# Fitting a nanobody to an arginine-rich face of a Myb/SANT-like protein

The target is a Myb/SANT-like domain-containing protein from *Kingdonia uniflora*, possibly represented here by a single domain. The nanobody covers a largely helical surface and its neighboring loops, where positively charged arginines lie among aromatic and other nonpolar side chains.

Target sequence: MPVDKEYPRFFFDQFKVLWFIQQAQYEVDTYGIDGRGMLKLRSFGNIMEKGIQEFQQDVTYRNLRTRWVYLKDMYKTWETLKQLAGEGYDEVTNTFNLTEPRWAEILEVLPKAMRFKFNGLPNREQMTLLFAQI

Starting nanobody: QVQLQESGGGLVQPGGSLRLSCAASGSDIDDYTMGWYRQAPGKQREQVATIDLDGETNYADSVKGRFTISRDNAKNTVYLQMNSLKPEDTAVYYCNASLLDEDGSTYESWGQGTQVTVSS

Modelled complex:
Amino acid sequence: MPVDKEYPRFFFDQFKVLWFIQQAQYEVDTYGIDGRGMLKLRSFGNIMEKGIQEFQQDVTYRNLRTRWVYLKDMYKTWETLKQLAGEGYDEVTNTFNLTEPRWAEILEVLPKAMRFKFNGLPNREQMTLLFAQI
Amino acid sequence: QVQLQESGGGLVQPGGSLRLSCAASGSDIDDYTMGWYRQAPGKQREQVATIDLDGETNYADSVKGRFTISRDNAKNTVYLQMNSLKPEDTAVYYCNASLLDEDGSTYESWGQGTQVTVSS
């Protein structure tokens, strides 16, 4: 692999997000996380190297760190929503069966849950495996 | 550190349209949640629209169906298409870039604002 080769700018898409979740799972299993709930610096480095090789794009530490924080926040929001929804969460369909007034109450205290009003957690199984233990 | 500069504001008649632009520099916006906020004289700044890393949008009820936020990461620019403008849309419009830090706190950067005036 040419060390000095200039690669095009890396952008996430649905495929690459799943790929990242899977690489992050391997890194967590192998090296753990730090005390702040972040992948270790070496793990970001490992994923960067794999991503450059796999996608021939300029994968940066900032790309991966920001995606990690975003995904963790999305999972924690979804987990909190499940707690608030109780029996309203349908595990089979990965959807929330809540009334409009109940949604309004929840969104008052958890506005980020709006993204789950019509859609479940993307990559639910992989996201749960990765973030439930963190 | 991202710097934001709004443009496209102006005077428009009720029912008219404007397109605001927010040009970012100093950093790529790819990983930021981008937003438009507005502040009318004597009122608090309010969220108008946001668009996150995956393109998910959220709108204030008062603008749903009339305003559209979009992002062009390749041009490092965010837009607000404002249609069916009303006098109550008169405000200074601010671009915002926000990033969730590792500790759960939010880093924000704001533009200087662009005036939108809807009047006969």

At the start, the nanobody's first binding loop, CDR1, meets target R9, F11, R62, N63 and T66. CDR2 gathers around target Y70, R67 and R115, while CDR3 reaches target M38, R65, T66, V69 and D73. Numbering is sequential along each chain, and residues belong to the binder unless marked as the target's.

All structures and outcomes here come from a model's prediction of the interface, not from measurement. Each round mutates the best design so far, called the template.

## Round 1: S98V and E102D

S98V with E102D is computed to be unfavorable. Position 98 of CDR3 has no stable contact in either form. The shorter D102 still meets target M38 and R65 and adds a salt bridge to target R36. Elsewhere, D31 trades its hydrogen bond to target N63 for a salt bridge to target R62, and Y32 and L99 lose packing. Those losses may outweigh the gains, and the template stays.

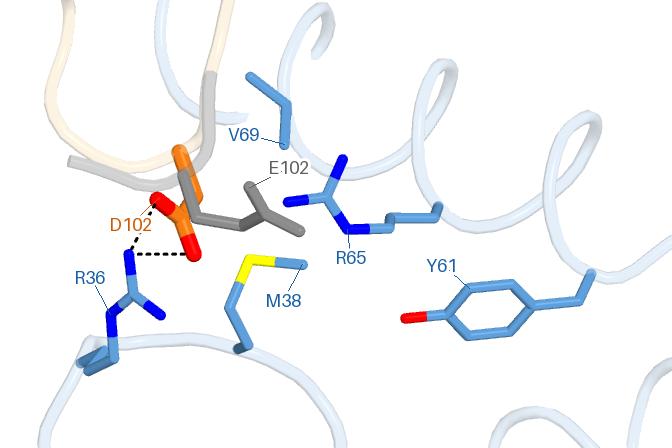
E102D is shown near target R36, M38 and R65, with the old side chain gray, the new one orange and target residues blue. Throughout, dashed lines are the polar contacts of just the one model drawn; the description keeps to bonds found in a majority of the models.

## Round 2: D28N, L53Y and L100V

Together, D28N, L53Y and L100V rank far lower, and the model cannot place the binder reliably. D28N removes the charge that pairs with target R9, L53Y puts a bulky ring where leucine rests on target Y70, and L100V shortens the side chain lying against target V69 and D73. Any of these could be responsible, and none is kept.

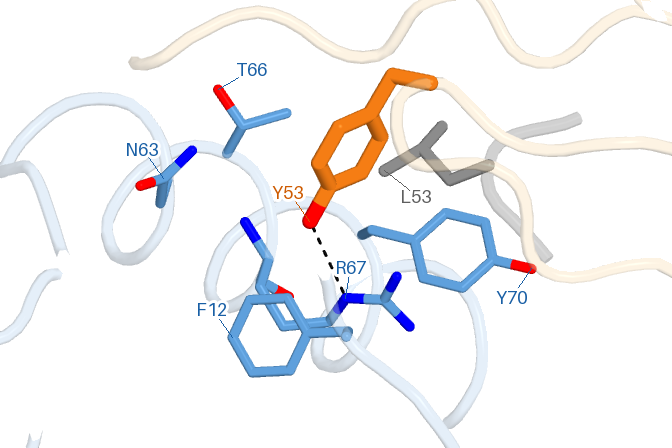
L53Y is shown beside target T66, R67 and Y70.

## Round 3: D31E and L53D

D31E plus L53D is predicted to diminish binding sharply. In the template, D31 hydrogen-bonds to target N63 and touches target T66, while L53 gives target Y70 a nonpolar partner. A longer acid might fit poorly at the first site, or a charge might be costly at the second. The pose is too uncertain to tell, and the variant is dropped.

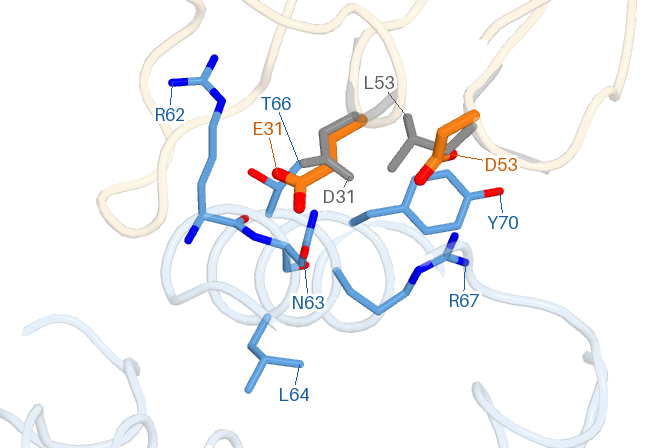
D31E and L53D are overlaid on the template's pose near target N63, T66 and Y70.

## Round 4: I29V and D31E

Pairing I29V with D31E is predicted to boost binding. Position 29 makes no lasting contact before or after. E31 keeps the contacts with target N63 and T66 and, being one carbon longer, also lies against target R62 and forms a salt bridge with it. D54 gains a salt bridge to target R115, although Y32, D52 and L99 lose some packing.

Glutamate's reach is a plausible cause, but I29V may contribute. The result also points to L53D as the likelier problem in round 3. Both I29V and D31E enter the template.

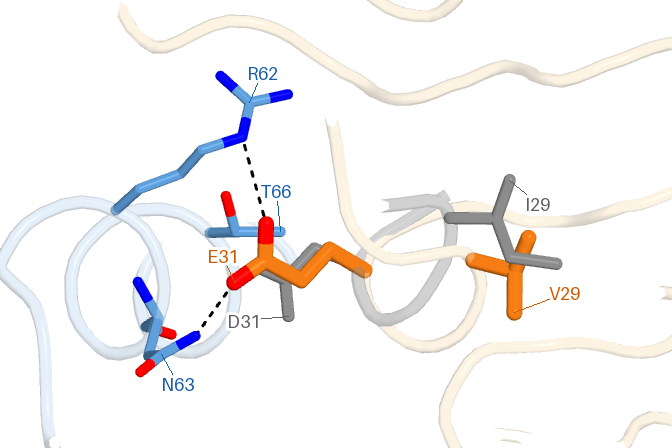
D31E and I29V are shown with target R62, N63 and T66.

## Round 5: L100I and E102D

With L100I and E102D, the design is much less likely to bind, by the model. I100 touches target V69 and D73 just as leucine does. In this template E102 pairs with target R36 and rests on target M38, whereas D102 pairs with target R65 and holds target R36 through a backbone hydrogen bond. These modest shifts do not explain so large a drop. The template is unchanged.

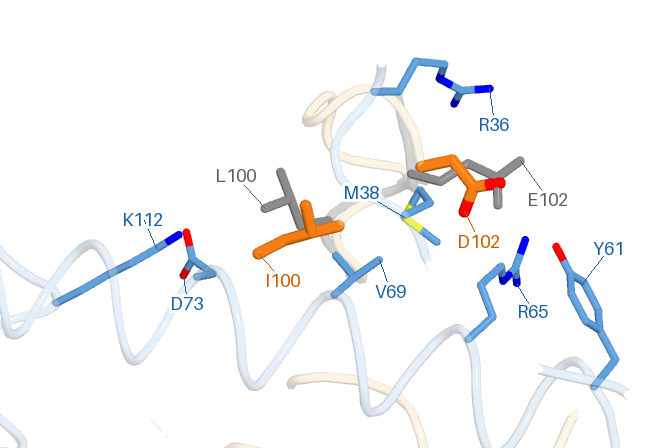
E102D and L100I are shown among target R36, R65, V69 and D73.

## Round 6: D54V and L99W

D54V combined with L99W is computed to be strongly unfavorable, leaving no dependable pose. D54 forms salt bridges with target R67 and R115 and a hydrogen bond with target Y70, none of which a valine side chain can supply. L99 only grazes target R62, and tryptophan may be too large there. Both mutations are discarded.

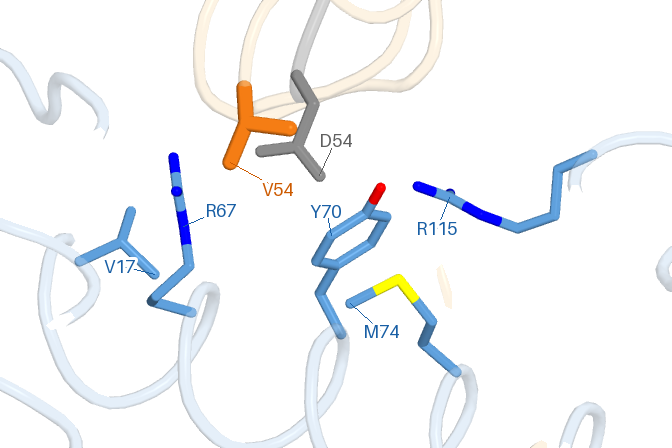
D54V is shown with target R67, Y70 and R115.

## Round 7: Y32E and D54I

The Y32E and D54I variant ranks far below the template and is set aside. The model finds no convincing placement for it. Y32E removes the tyrosine that hydrogen-bonds to target R62, and D54I again puts a hydrocarbon in place of the acid between target R67 and R115. Position 54 is a common suspect in rounds 6 and 7, though neither isolates it.

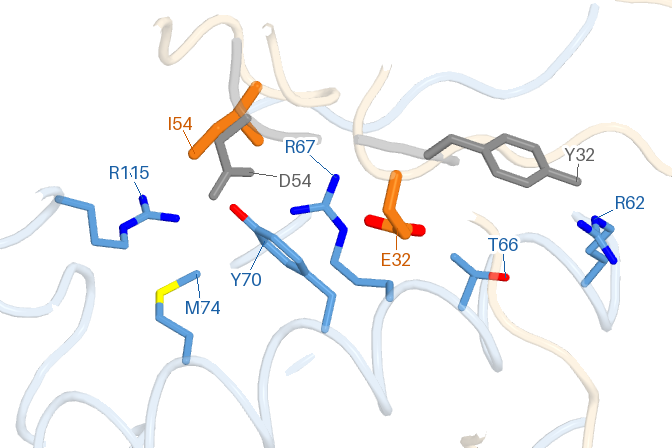
D54I and Y32E are overlaid on the template's pose near target R62, R67, Y70 and R115.

## Round 8: D28Q, L53N and L99Q

Introducing D28Q, L53N and L99Q is predicted to be very harmful. Neutral amides replace the acid paired with target R9, the leucine on target Y70 and the leucine near target R62. With the pose unresolved, the cause is uncertain, but a small polar residue at 53 may cover the tyrosine ring poorly. The template stands.

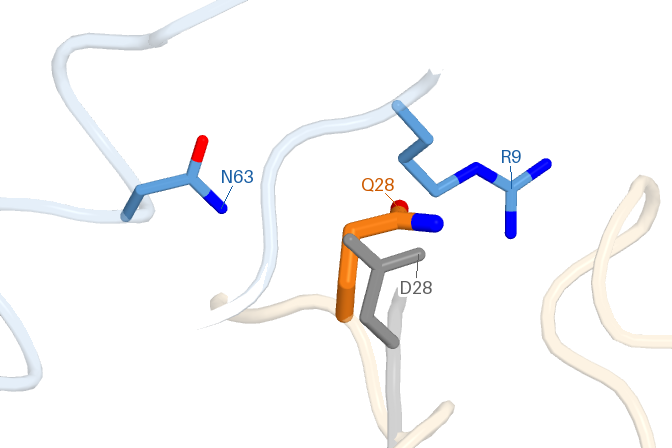
D28Q is shown near target R9 and N63.

## Round 9: D30L and E102F

D30L with E102F ranks lower. L30 settles against target F11, where aspartate only skims the target's F10 to F12 stretch. F102 lies against target R36 and M38 but cannot keep the salt bridge to that arginine. The added nonpolar contact may not repay the loss of two acids facing a positive surface, and neither mutation is retained.

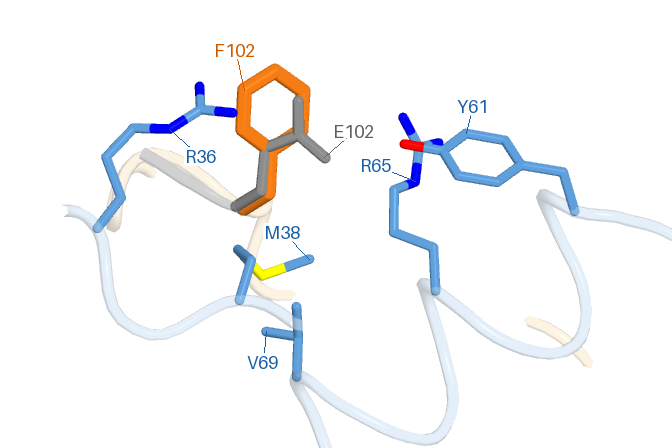
E102F is shown beside target R36, M38 and R65.

## Round 10: D30I and Y32F

The model predicts that D30I and Y32F together diminish binding. I30 gains contact with target F11, but F32 lacks tyrosine's hydroxyl and loses the hydrogen bond to target R62. D28 also loses its packing against target R9. The missing hydrogen bond or the missing charge at 30 could account for the result. The template carries on unchanged.

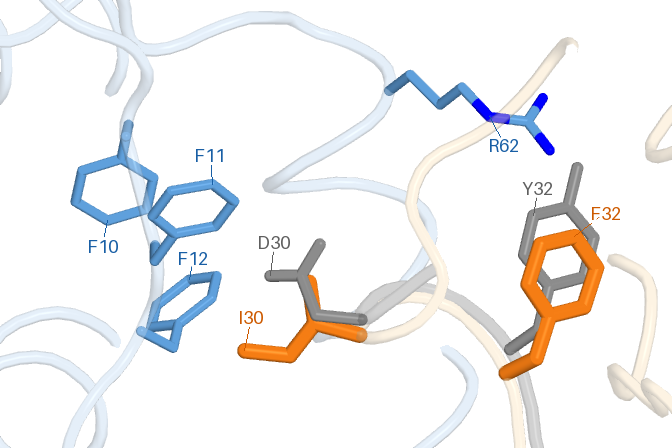
D30I and Y32F are shown with target F10, F11, F12 and R62.

## Round 11: E31D, L100I and E102D

The combination of E31D, L100I and E102D is computed to be unfavorable and is not kept. Returning to D31 gives up the salt bridge and packing with target R62, and Y32 loses its hydrogen bond to that arginine. I100 preserves leucine's contacts, while D102 adds a salt bridge to target R65 but leaves target M38. The looser hold on target R62 probably contributes, though the contacts do not clearly explain why the drop is smaller than in round 5.

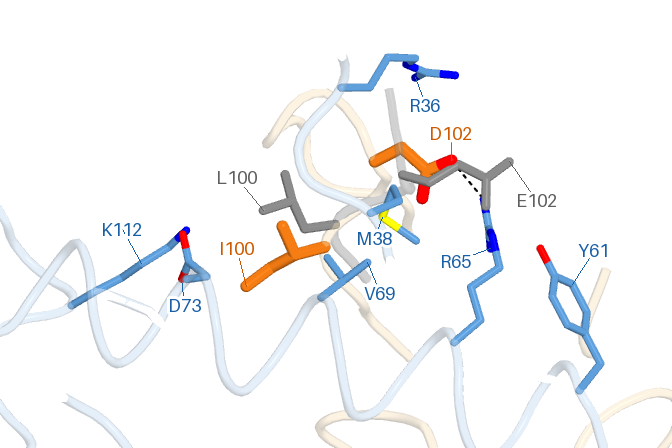
E102D and L100I are shown near target R36, M38, R65, V69 and D73.

## Round 12: E56V

E56V alone is predicted to be helpful. Despite their opposite charges, E56 in CDR2 hardly reaches target R115, whereas valine sits against it. Arginine offers a hydrocarbon stem as well as a charged tip, so a compact nonpolar neighbor may serve better than an unpaired acid. D52 also regains packing with target Y70. V56 joins the template.

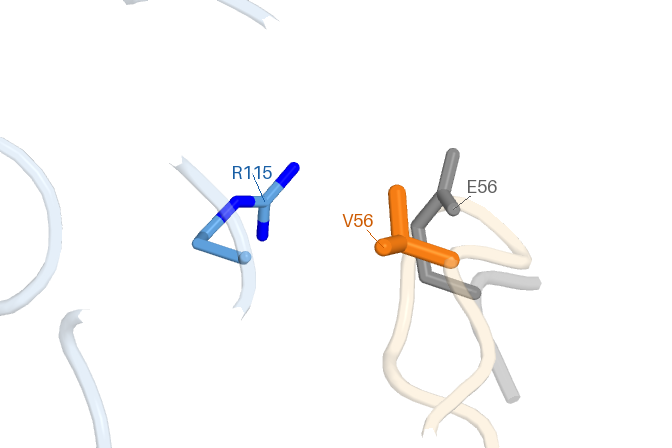
E56V is shown next to target R115.

## Round 13: E102D

On its own, E102D is predicted to be harmless, ranking about level with the template. D102 keeps the contacts with target R36 and M38 and adds a salt bridge to target R65 without evident benefit. Either acid seems acceptable, which shifts suspicion toward S98V in round 1 and L100I in round 5, although those templates differ. E102 remains.

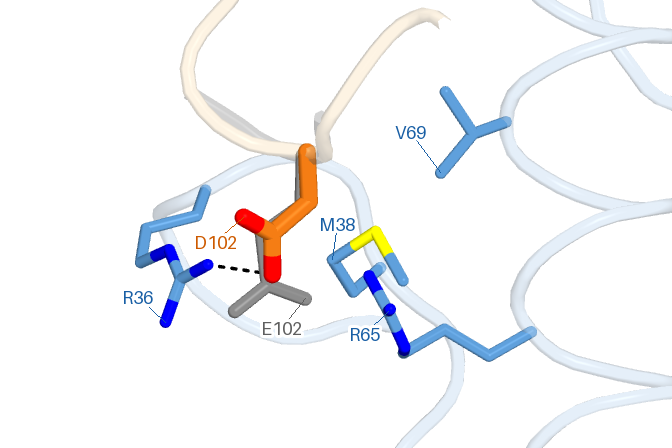
E102D is shown with target R36, M38, R65 and V69.

## Round 14: D52E, L53M and D101L

D52E, L53M and D101L make the design more likely to bind, by the model. E52 keeps the hydrogen bond to target Y70 and the salt bridge to target R115, while its packing moves from the tyrosine to the arginine. Flexible, nonpolar M53 covers target T66 as well as Y70. Position 101 only brushes target V69 in either form.

Elsewhere, E102 gains a salt bridge to target R65, D54 loses the one to target R67, and D30 slips off target F11. A better CDR2 fit is a reasonable inference, but no single mutation can take the credit. All three pass into the template.

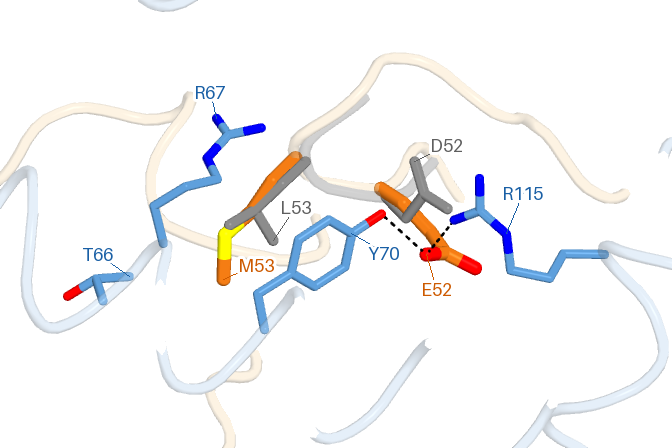
D52E and L53M are shown among target T66, R67, Y70 and R115.

## Round 15: D28V

D28V leaves predicted binding essentially unchanged. Valine still leans on target R9, but the salt bridge disappears, as does the backbone hydrogen bond between framework N73 and that arginine. M53 picks up contact with target R67. The charge at 28 appears dispensable here, perhaps because packing persists. The template keeps D28.

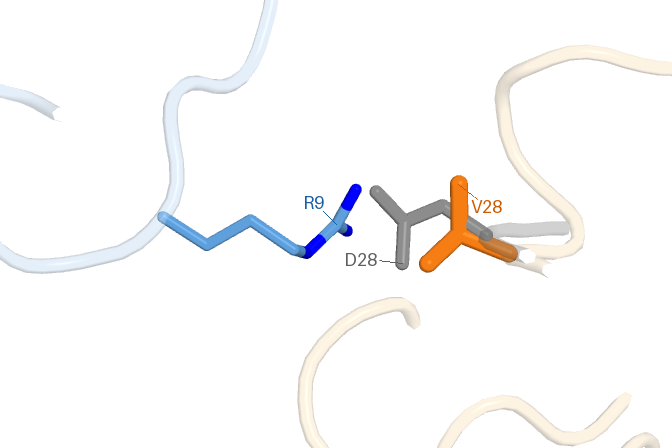
D28V is shown beside target R9.

## Round 16: E31Y, E52W and N58S

A variant carrying E31Y, E52W and N58S ranks lower. Y31 still contacts target R62 and N63, and W52 still lies against target R115, but both salt bridges are gone, along with the hydrogen bond from position 52 to target Y70. S58 comes closer to target M114, while D28 and N73 lose contacts with target R9. Added packing apparently cannot replace the lost polar interactions, and the template is retained.

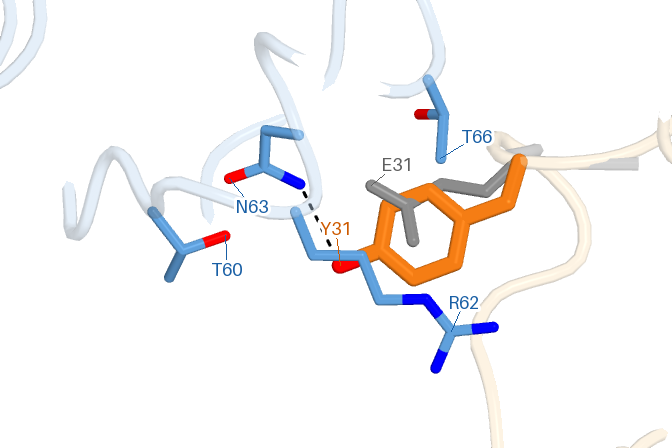
E31Y is shown near target R62, N63 and T66.

## Round 17: D54Q

The single mutation D54Q is predicted to diminish binding greatly. Glutamine still touches target Y70 but loses both the hydrogen bond to it and the salt bridge to target R115. With rounds 6 and 7, this suggests that the site needs aspartate's charge, its short length, or both. D54 stays.

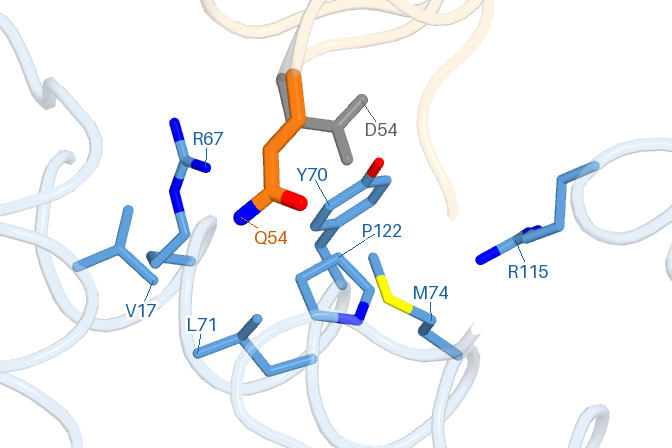
D54Q is shown with target R67, Y70, M74 and R115.

## The resulting design and what this target wants

The best design is the template from round 14, which ranks far above the start. It carries I29V, D31E, D52E, L53M, E56V and D101L, and its interface is predicted with confidence.

Final nanobody: QVQLQESGGGLVQPGGSLRLSCAASGSDVDEYTMGWYRQAPGKQREQVATIEMDGVTNYADSVKGRFTISRDNAKNTVYLQMNSLKPEDTAVYYCNASLLLEDGSTYESWGQGTQVTVSS

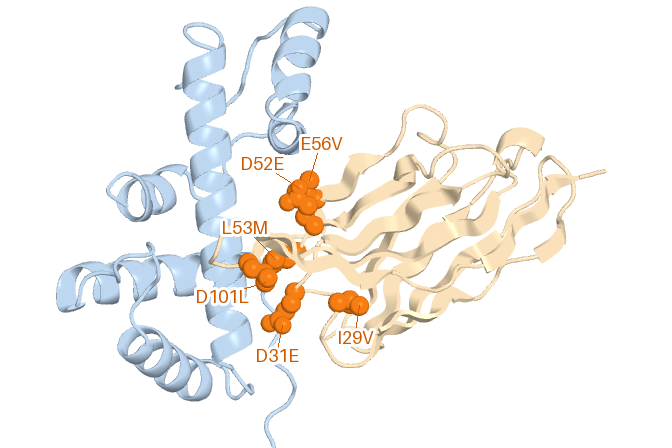
The whole final complex is shown with the target pale blue, the binder pale orange and side chains that differ from the start as orange spheres.

The predictions favor acids placed to reach the target's arginines, with nonpolar side chains packed alongside. The evidence is clearest in CDR2, around target Y70 and R115, where single mutations support aspartate at 54 and valine at 56. Combined mutations suggest glutamate at 52 and methionine or leucine at 53.

In CDR1, the model favors glutamate at 31 and tyrosine at 32 against target R62, while position 28 accepts aspartate or valine beside target R9. In CDR3, it favors leucine at 100 against target V69 and D73, and either acid at 102 near target R36 and R65.

Above all, the predictions argue against a neutral residue at 54. Less certainly, because these mutations come in groups, they disfavor small polar residues or tyrosine at 53, aromatic rings in place of the acids at 31, 52 and 102, leucine or isoleucine at 30, and valine or isoleucine at 100.